Binder substitutions against a Pancrustacea E3 ubiquitin protein ligase

Target sequence: MEEYQSQIGEAQTLLGEKTAALERENFRLRRVQEEVAALRRRLERAQRMELAGTADEVLQEEVREYKEQLTCPSCKVKKKDAVLTKCFHVFCFDCLRTRYETRQRKCPKCNAAFGANDYHRLYLS

Starting binder: GSLYIELDGYEITLRFDPERREYILEARDLETGNIARAYAHLDSDGYYEIYVQFNDEPPRYLFRAPAEGVNVKQMIRVMLIILLLLLRENQ

Here is the predicted structure of the unmutated complex.
Amino acid sequence: MEEYQSQIGEAQTLLGEKTAALERENFRLRRVQEEVAALRRRLERAQRMELAGTADEVLQEEVREYKEQLTCPSCKVKKKDAVLTKCFHVFCFDCLRTRYETRQRKCPKCNAAFGANDYHRLYLS
Amino acid sequence: GSLYIELDGYEITLRFDPERREYILEARDLETGNIARAYAHLDSDGYYEIYVQFNDEPPRYLFRAPAEGVNVKQMIRVMLIILLLLLRENQ
Repeated sequence: MEEYQSQIGEAQTLLGEKTAALERENFRLRRVQEEVAALRRRLERAQRMELAGTADEVLQEEVREYKEQLTCPSCKVKKKDAVLTKCFHVFCFDCLRTRYETRQRKCPKCNAAFGANDYHRLYLS
Repeated sequence: GSLYIELDGYEITLRFDPERREYILEARDLETGNIARAYAHLDSDGYYEIYVQFNDEPPRYLFRAPAEGVNVKQMIRVMLIILLLLLRENQ
């Protein structure tokens, strides 16, 4: 009789300790989840604020200069119809293709390297 | 929020839709009434997919670019250049 009561008491103590440990871990998990959610909201706000500043500056600049910037700045003959997707600079496709094929694989404007998958023709019509 | 400008015969708006995870740029040619839209949609693979739409025609895919390390300012700049090119071709 006494041996069983002692075993039950020890089991109850262990169960209490494991329950308390689980509760502490759940609080830690909830705290981390709250931090992740807060960081995500801060990131979204920062993206919206960057957008507002970026868009105002970009839109005014591009609208004022668009008529003089329709021609490829590399050859100055053909219209812009291709994009470099790493740096977002625009040229005619022939200029980008020629630079790729002659192993001069740098953006004519910013000198960023580009590979075969980084230049694309723009099909606008 | 959204941002808009009226300059040089164009009415231009830019917004970010956090639920759809996309930037939406619209340019309206006030002389012709034509509207061109560009969408930069962040897909599940971590790419911005770029689409354009002229008036009520279906949007057309143009290209995609990795979103990691993207220069958002330059992405919006090229989107605007594309819209202005599209509007000029349809004058």

All structures and outcomes here are computed predictions, judged at the interface, rather than measurements.

1. Q: Binder Arg60 hydrogen-bonds to the target's Tyr123 and Leu124 backbone, Phe63 nestles among target Val83, Thr85, Phe88, His120 and Leu122, and Ile81 meets target Glu62. What affinity change is expected from R60H, F63M and I81V?

A: A decrease from the starting design, our reference. No reliable binding geometry emerges. Losing arginine's reach or phenylalanine's broad ring could be responsible.

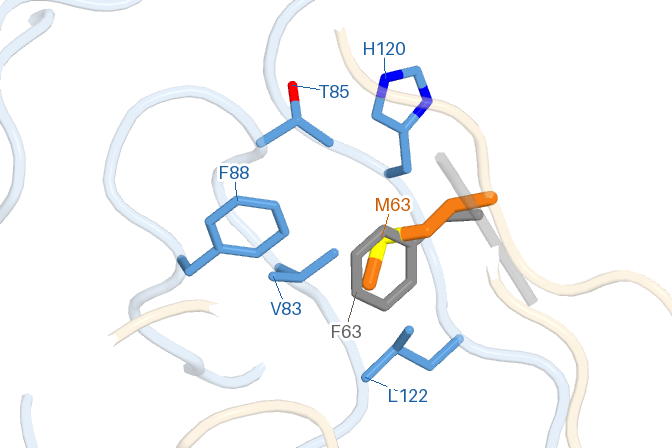
F63M beside target Val83, Thr85, Phe88, His120 and Leu122, with the old side chain gray, the new orange and the target blue. Throughout, dashed lines are the polar contacts of just the one model drawn; a bond that most other predictions lack is treated as absent in the text.

2. Q: Binder Leu7 touches target Gln60 and Val63, and Leu85 touches target Leu124. Do L7N and L85M make the binder stickier?

A: Yes, stickier in the prediction, and this variant becomes the reference. Asn7 keeps only Val63, while Met85 adds target Lys80, perhaps through its longer, flexible chain. Either substitution could explain the gain.

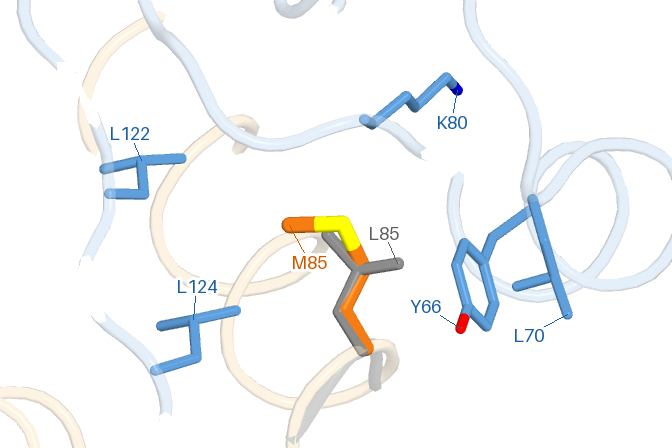
L85M near target Lys80 and Leu124.

3. Q: Binder Pro18 contacts target Glu44, Leu62 target Leu124, and Met85 target Lys80 and Leu124. What do P18W, L62F and M85R do to predicted affinity?

A: They lower it, leaving the binder's placement uncertain. Added bulk, or a positive charge near target Lys80, may be unwelcome.

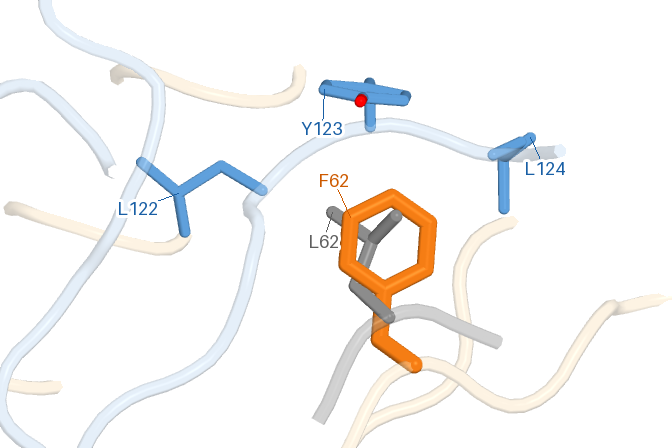
L62F beside target Leu122, Tyr123 and Leu124.

4. Q: Binder Leu3 lies against target Ala52 and Ala55, Pro18 against target Glu44, and Val70 against target Phe88. What change is expected from L3A, P18H and V70E?

A: Weaker binding, with no dependable model of the complex. Putting a charge against Phe88's nonpolar ring is one possible cause.

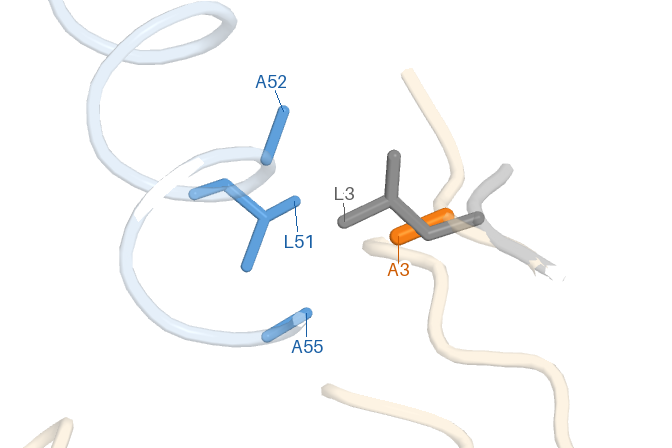
L3A near target Leu51, Ala52 and Ala55.

5. Q: Binder Leu3 and Val70 retain those contacts, and Leu86 grazes target Leu124. Do L3I, V70I and L86R make the binder stickier?

A: No, about equally sticky as modelled, so the reference stays. Ile3 meets target Leu51 and Ala55, and Ile70 keeps Phe88. Arg86 gains a hydrogen bond to Leu124's backbone as binder Arg60 shifts from there to target Ser125, perhaps an even trade.

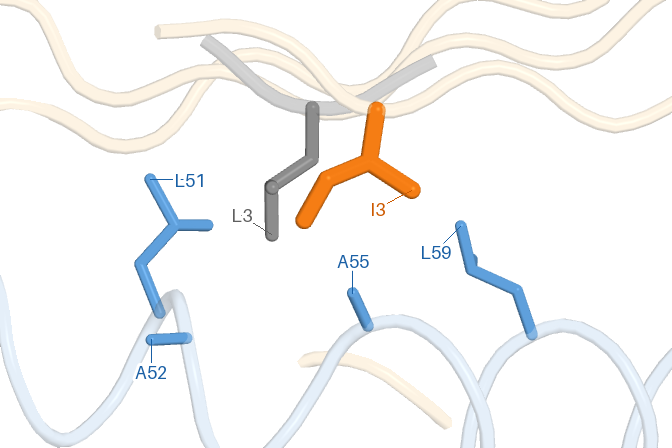
L3I near target Leu51, Ala52, Ala55 and Leu59.

6. Q: In the binder's helix, Ile76 brushes target Leu51 and Leu59, Arg77 salt-bridges target Glu62 near the like-charged Lys109, and Leu80 contacts target Leu59 and Glu62. What do I76Y, R77N and L80T do?

A: Predicted affinity holds steady, and none is kept. Tyr76 sits more firmly on both leucines, possibly offsetting the lost salt bridge and Thr80's loss of Glu62.

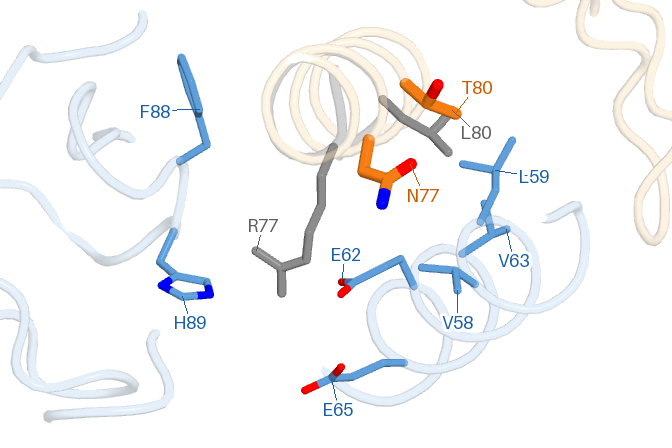
R77N and L80T near target Leu59 and Glu62.

7. Q: Binder Leu80 contacts target Leu59 and Glu62, Ile81 skims that glutamate, and Arg88 touches target Leu70. What affinity change is expected from L80I, I81F and R88D?

A: An increase, and all carry forward. Ile80 keeps the same partners, Phe81 reaches target Tyr66, Leu70 and Lys80, and Asp88 hydrogen-bonds to Tyr66. The ring plausibly fills unused space, though its contribution is not isolated.

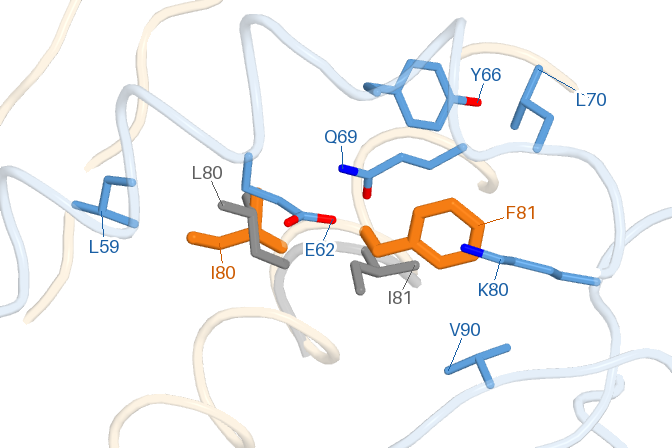
I81F and L80I among target Leu59, Glu62, Tyr66, Leu70 and Lys80.

8. Q: Binder Asn7, on the first strand, touches target Val63. Does N7Q make the binder stickier?

A: Yes, predicted binding tightens, giving a new reference. Gln7 keeps Val63 and hydrogen-bonds to target Gln60's backbone. Its extra methylene probably brings the amide within reach.

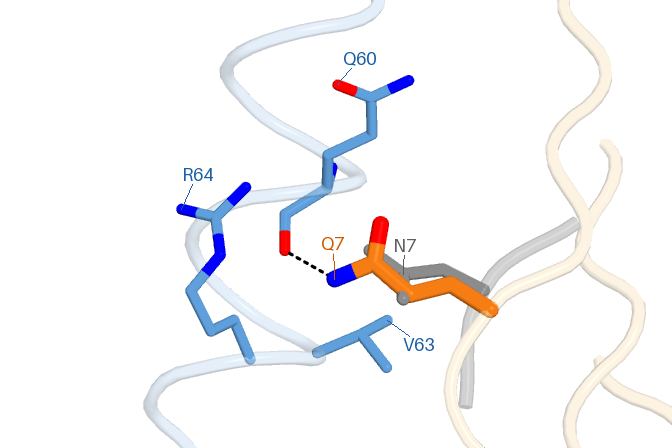
N7Q beside target Gln60, Val63 and Arg64.

9. Q: Binder Gly1 only grazes target Leu51. What does G1S do to predicted affinity?

A: Nothing meaningful, and it is not kept. Ser1 is just as peripheral, so this terminus likely contributes little.

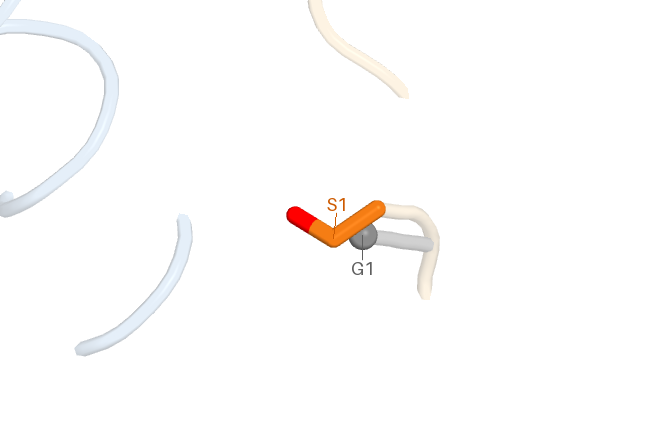
G1S, with no target residue close enough to draw.

10. Q: Binder Met75 rests on target Phe88, Phe81 on target Tyr66, Leu70 and Lys80, and Glu89 brushes target Leu124 and Ser125. What affinity change is expected from M75I, F81Y and E89D?

A: A large decrease. Ile75 keeps Phe88, Asp89 salt-bridges target Lys79, and Tyr81 trades Leu70 for target Val90 and a hydrogen bond to Lys80's backbone. However, binder Gln74 loses its hydrogen bond to Phe88's backbone. The added hydroxyl or isoleucine's branching may disturb the fit.

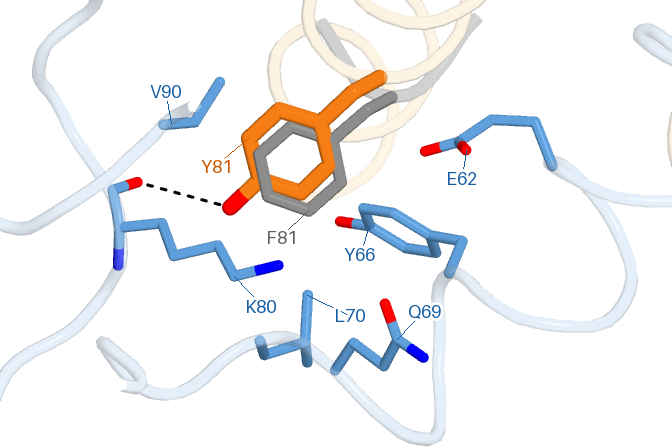
F81Y among target Tyr66, Leu70, Lys80 and Val90.

11. Q: Binder Gln74 lies against target Phe88 and hydrogen-bonds to its backbone. Does Q74N make the binder stickier?

A: No, less sticky in the prediction. Asn74 bonds to target Cys87's backbone instead and leaves Phe88, apparently too short to maintain that contact here.

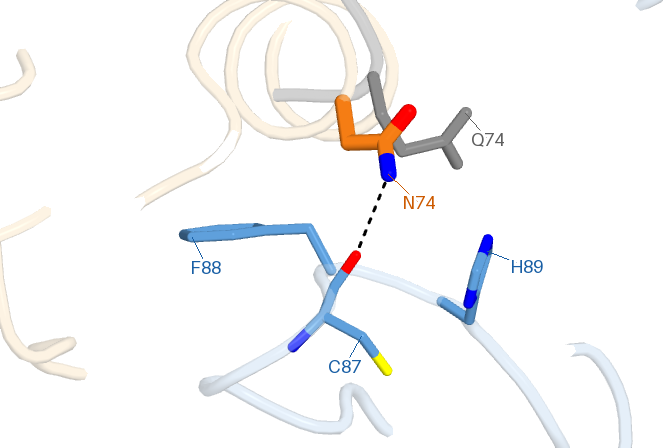
Q74N beside target Cys87, Phe88 and His89.

12. Q: Binder Asp8 touches target Val63, Tyr10 skims it, and Arg77 contacts target Val58 and salt-bridges Glu61. What do D8G, Y10L and R77N do to predicted affinity?

A: They lower it sharply. Gly8 and Leu10 make no lasting contact, Asn77 keeps only Val58, and binder Gln7 loses target Gln60. Since R77N appeared in a neutral variant, disruption around the loop at position 8 is the likelier cause.

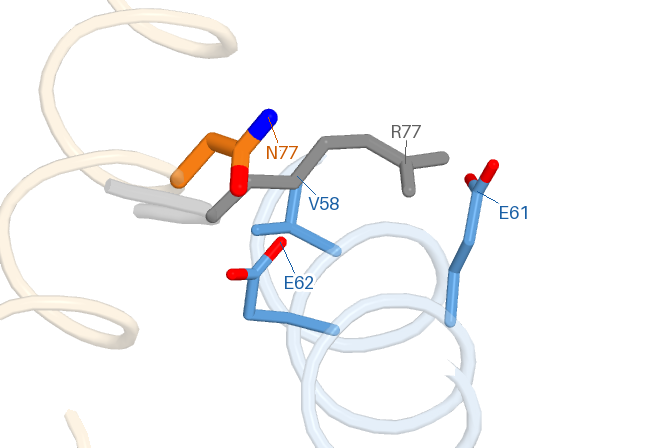
R77N near target Val58, Glu61 and Glu62.

13. Q: Binder Asp88 hydrogen-bonds to target Tyr66, Glu89 brushes target Leu124 and Ser125, and Asn90 grazes Leu124. What affinity change is expected from D88G, E89K and N90T?

A: A large drop. Gly88 and Thr90 disengage, and Lys89 merely skims Ser125. Besides removing the hydrogen bond, glycine may loosen the helix, while lysine reverses a charge.

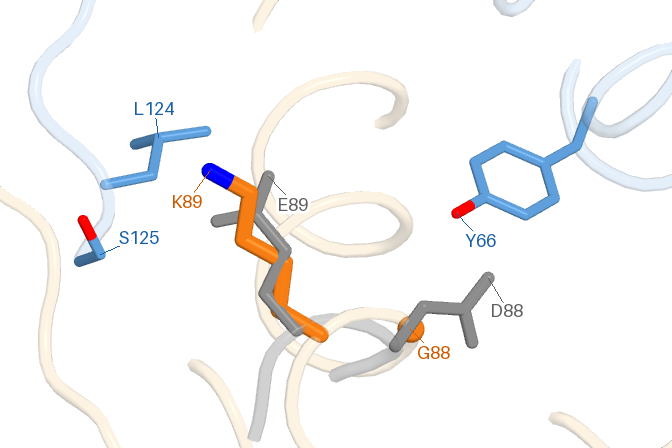
D88G and E89K near target Tyr66, Leu124 and Ser125.

14. Q: Binder Leu3 lightly touches target Leu51, Asp56 and Leu59, and Leu14 rests on both leucines. Do L3V and L14H make the binder stickier?

A: No, far less sticky as modelled. Val3 meets Asp56 and Leu59. His14 leaves the leucines for target Ala52, Ala55 and a hydrogen bond to Asp56, and binder Gln7 loses its own hydrogen bond. A polar ring probably suits this greasy patch poorly.

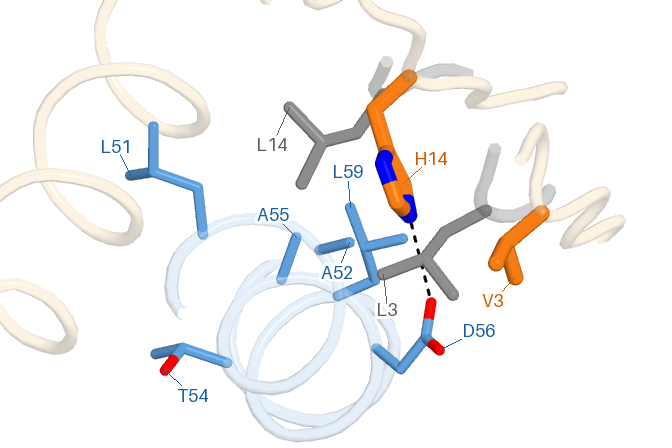
L14H and L3V near target Leu51, Ala55, Asp56 and Leu59.

15. Q: Binder Leu3 has those same light contacts, Val72 touches target Glu50, and Gln74 holds target Phe88. What do L3V, V72L and Q74N do to predicted affinity?

A: They raise it, and this variant becomes the reference. Val3 contacts target Ala55 and Asp56, Leu72 reaches target Gln47, and Asn74 bonds to target Cys87's backbone. Because Q74N alone fared worse, the gain presumably comes from the other substitutions or the combination. Val3's presence here also points to L14H in the previous decline.

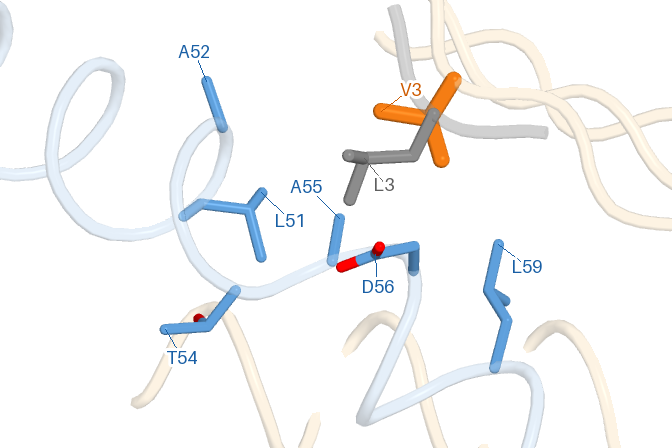
L3V near target Ala55 and Asp56.

16. Q: Binder Ile5 contacts target Asp56, Leu59 and Gln60, while Val70 and Met75 touch target Phe88. What affinity change is expected from I5V, V70A and M75L?

A: None to speak of, so the reference stands. Each keeps its partners, suggesting that these sites tolerate somewhat smaller nonpolar side chains.

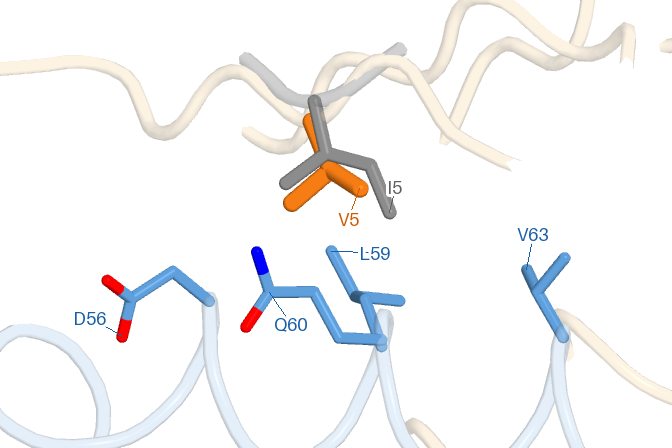
I5V near target Asp56, Leu59, Gln60 and Val63.

17. Q: Binder Met75 rests on target Phe88. Does M75L alone make the binder stickier?

A: No, predicted binding is about the same, and Met75 stays. Leucine covers Phe88 too, evidently about as well.

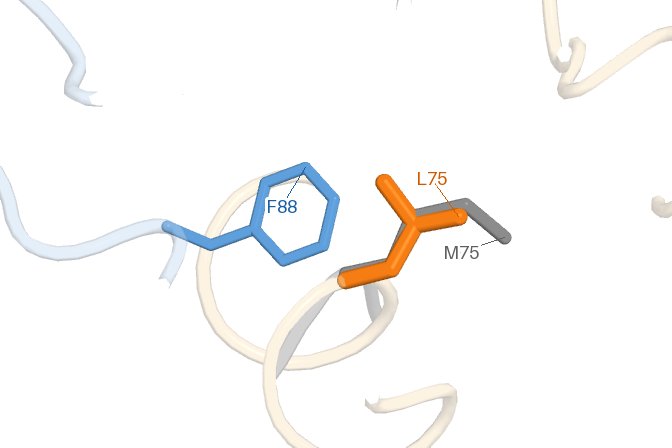
M75L beside target Phe88.

The best design is variant 15, predicted to bind far better than the start, with a confidently modelled interface. It carries L3V, L7Q, V72L, Q74N, L80I, I81F, L85M and R88D.

Final binder: GSVYIEQDGYEITLRFDPERREYILEARDLETGNIARAYAHLDSDGYYEIYVQFNDEPPRYLFRAPAEGVNLKNMIRVMIFILLMLLDENQ

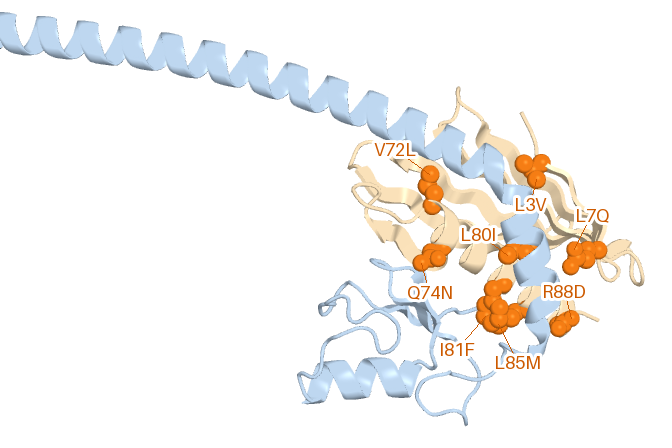
The final complex, with the target pale blue, the binder pale orange and side chains that differ from the start as orange spheres.

The predictions favor nonpolar coverage of two target surfaces. Along the target's helical stretch from Leu51 to Tyr66, they favor aliphatic side chains at binder positions 3, 5, 14 and 80, and phenylalanine at 81. Around target Phe88, Leu122 and Leu124, the best design uses Phe63, Met85 and nonpolar residues at 70, 75, 78 and 82, with methionine or leucine serving equally at 75.

Among polar contacts, the clearest predicted gain is binder Gln7 reaching the backbone of target Gln60. The best design also retains Arg60 against the target's C-terminal backbone, with Arg77 and Glu89 pairing with target Glu62 and Lys79. Asn74 is favored only in combination.

The predictions disfavor variants that put histidine at binder position 14, tyrosine at 81, charge at 70 or 85, or glycine at 8 or 88, although each was tested alongside other substitutions. A new hydrogen bond is not enough in these models when the surrounding fit suffers.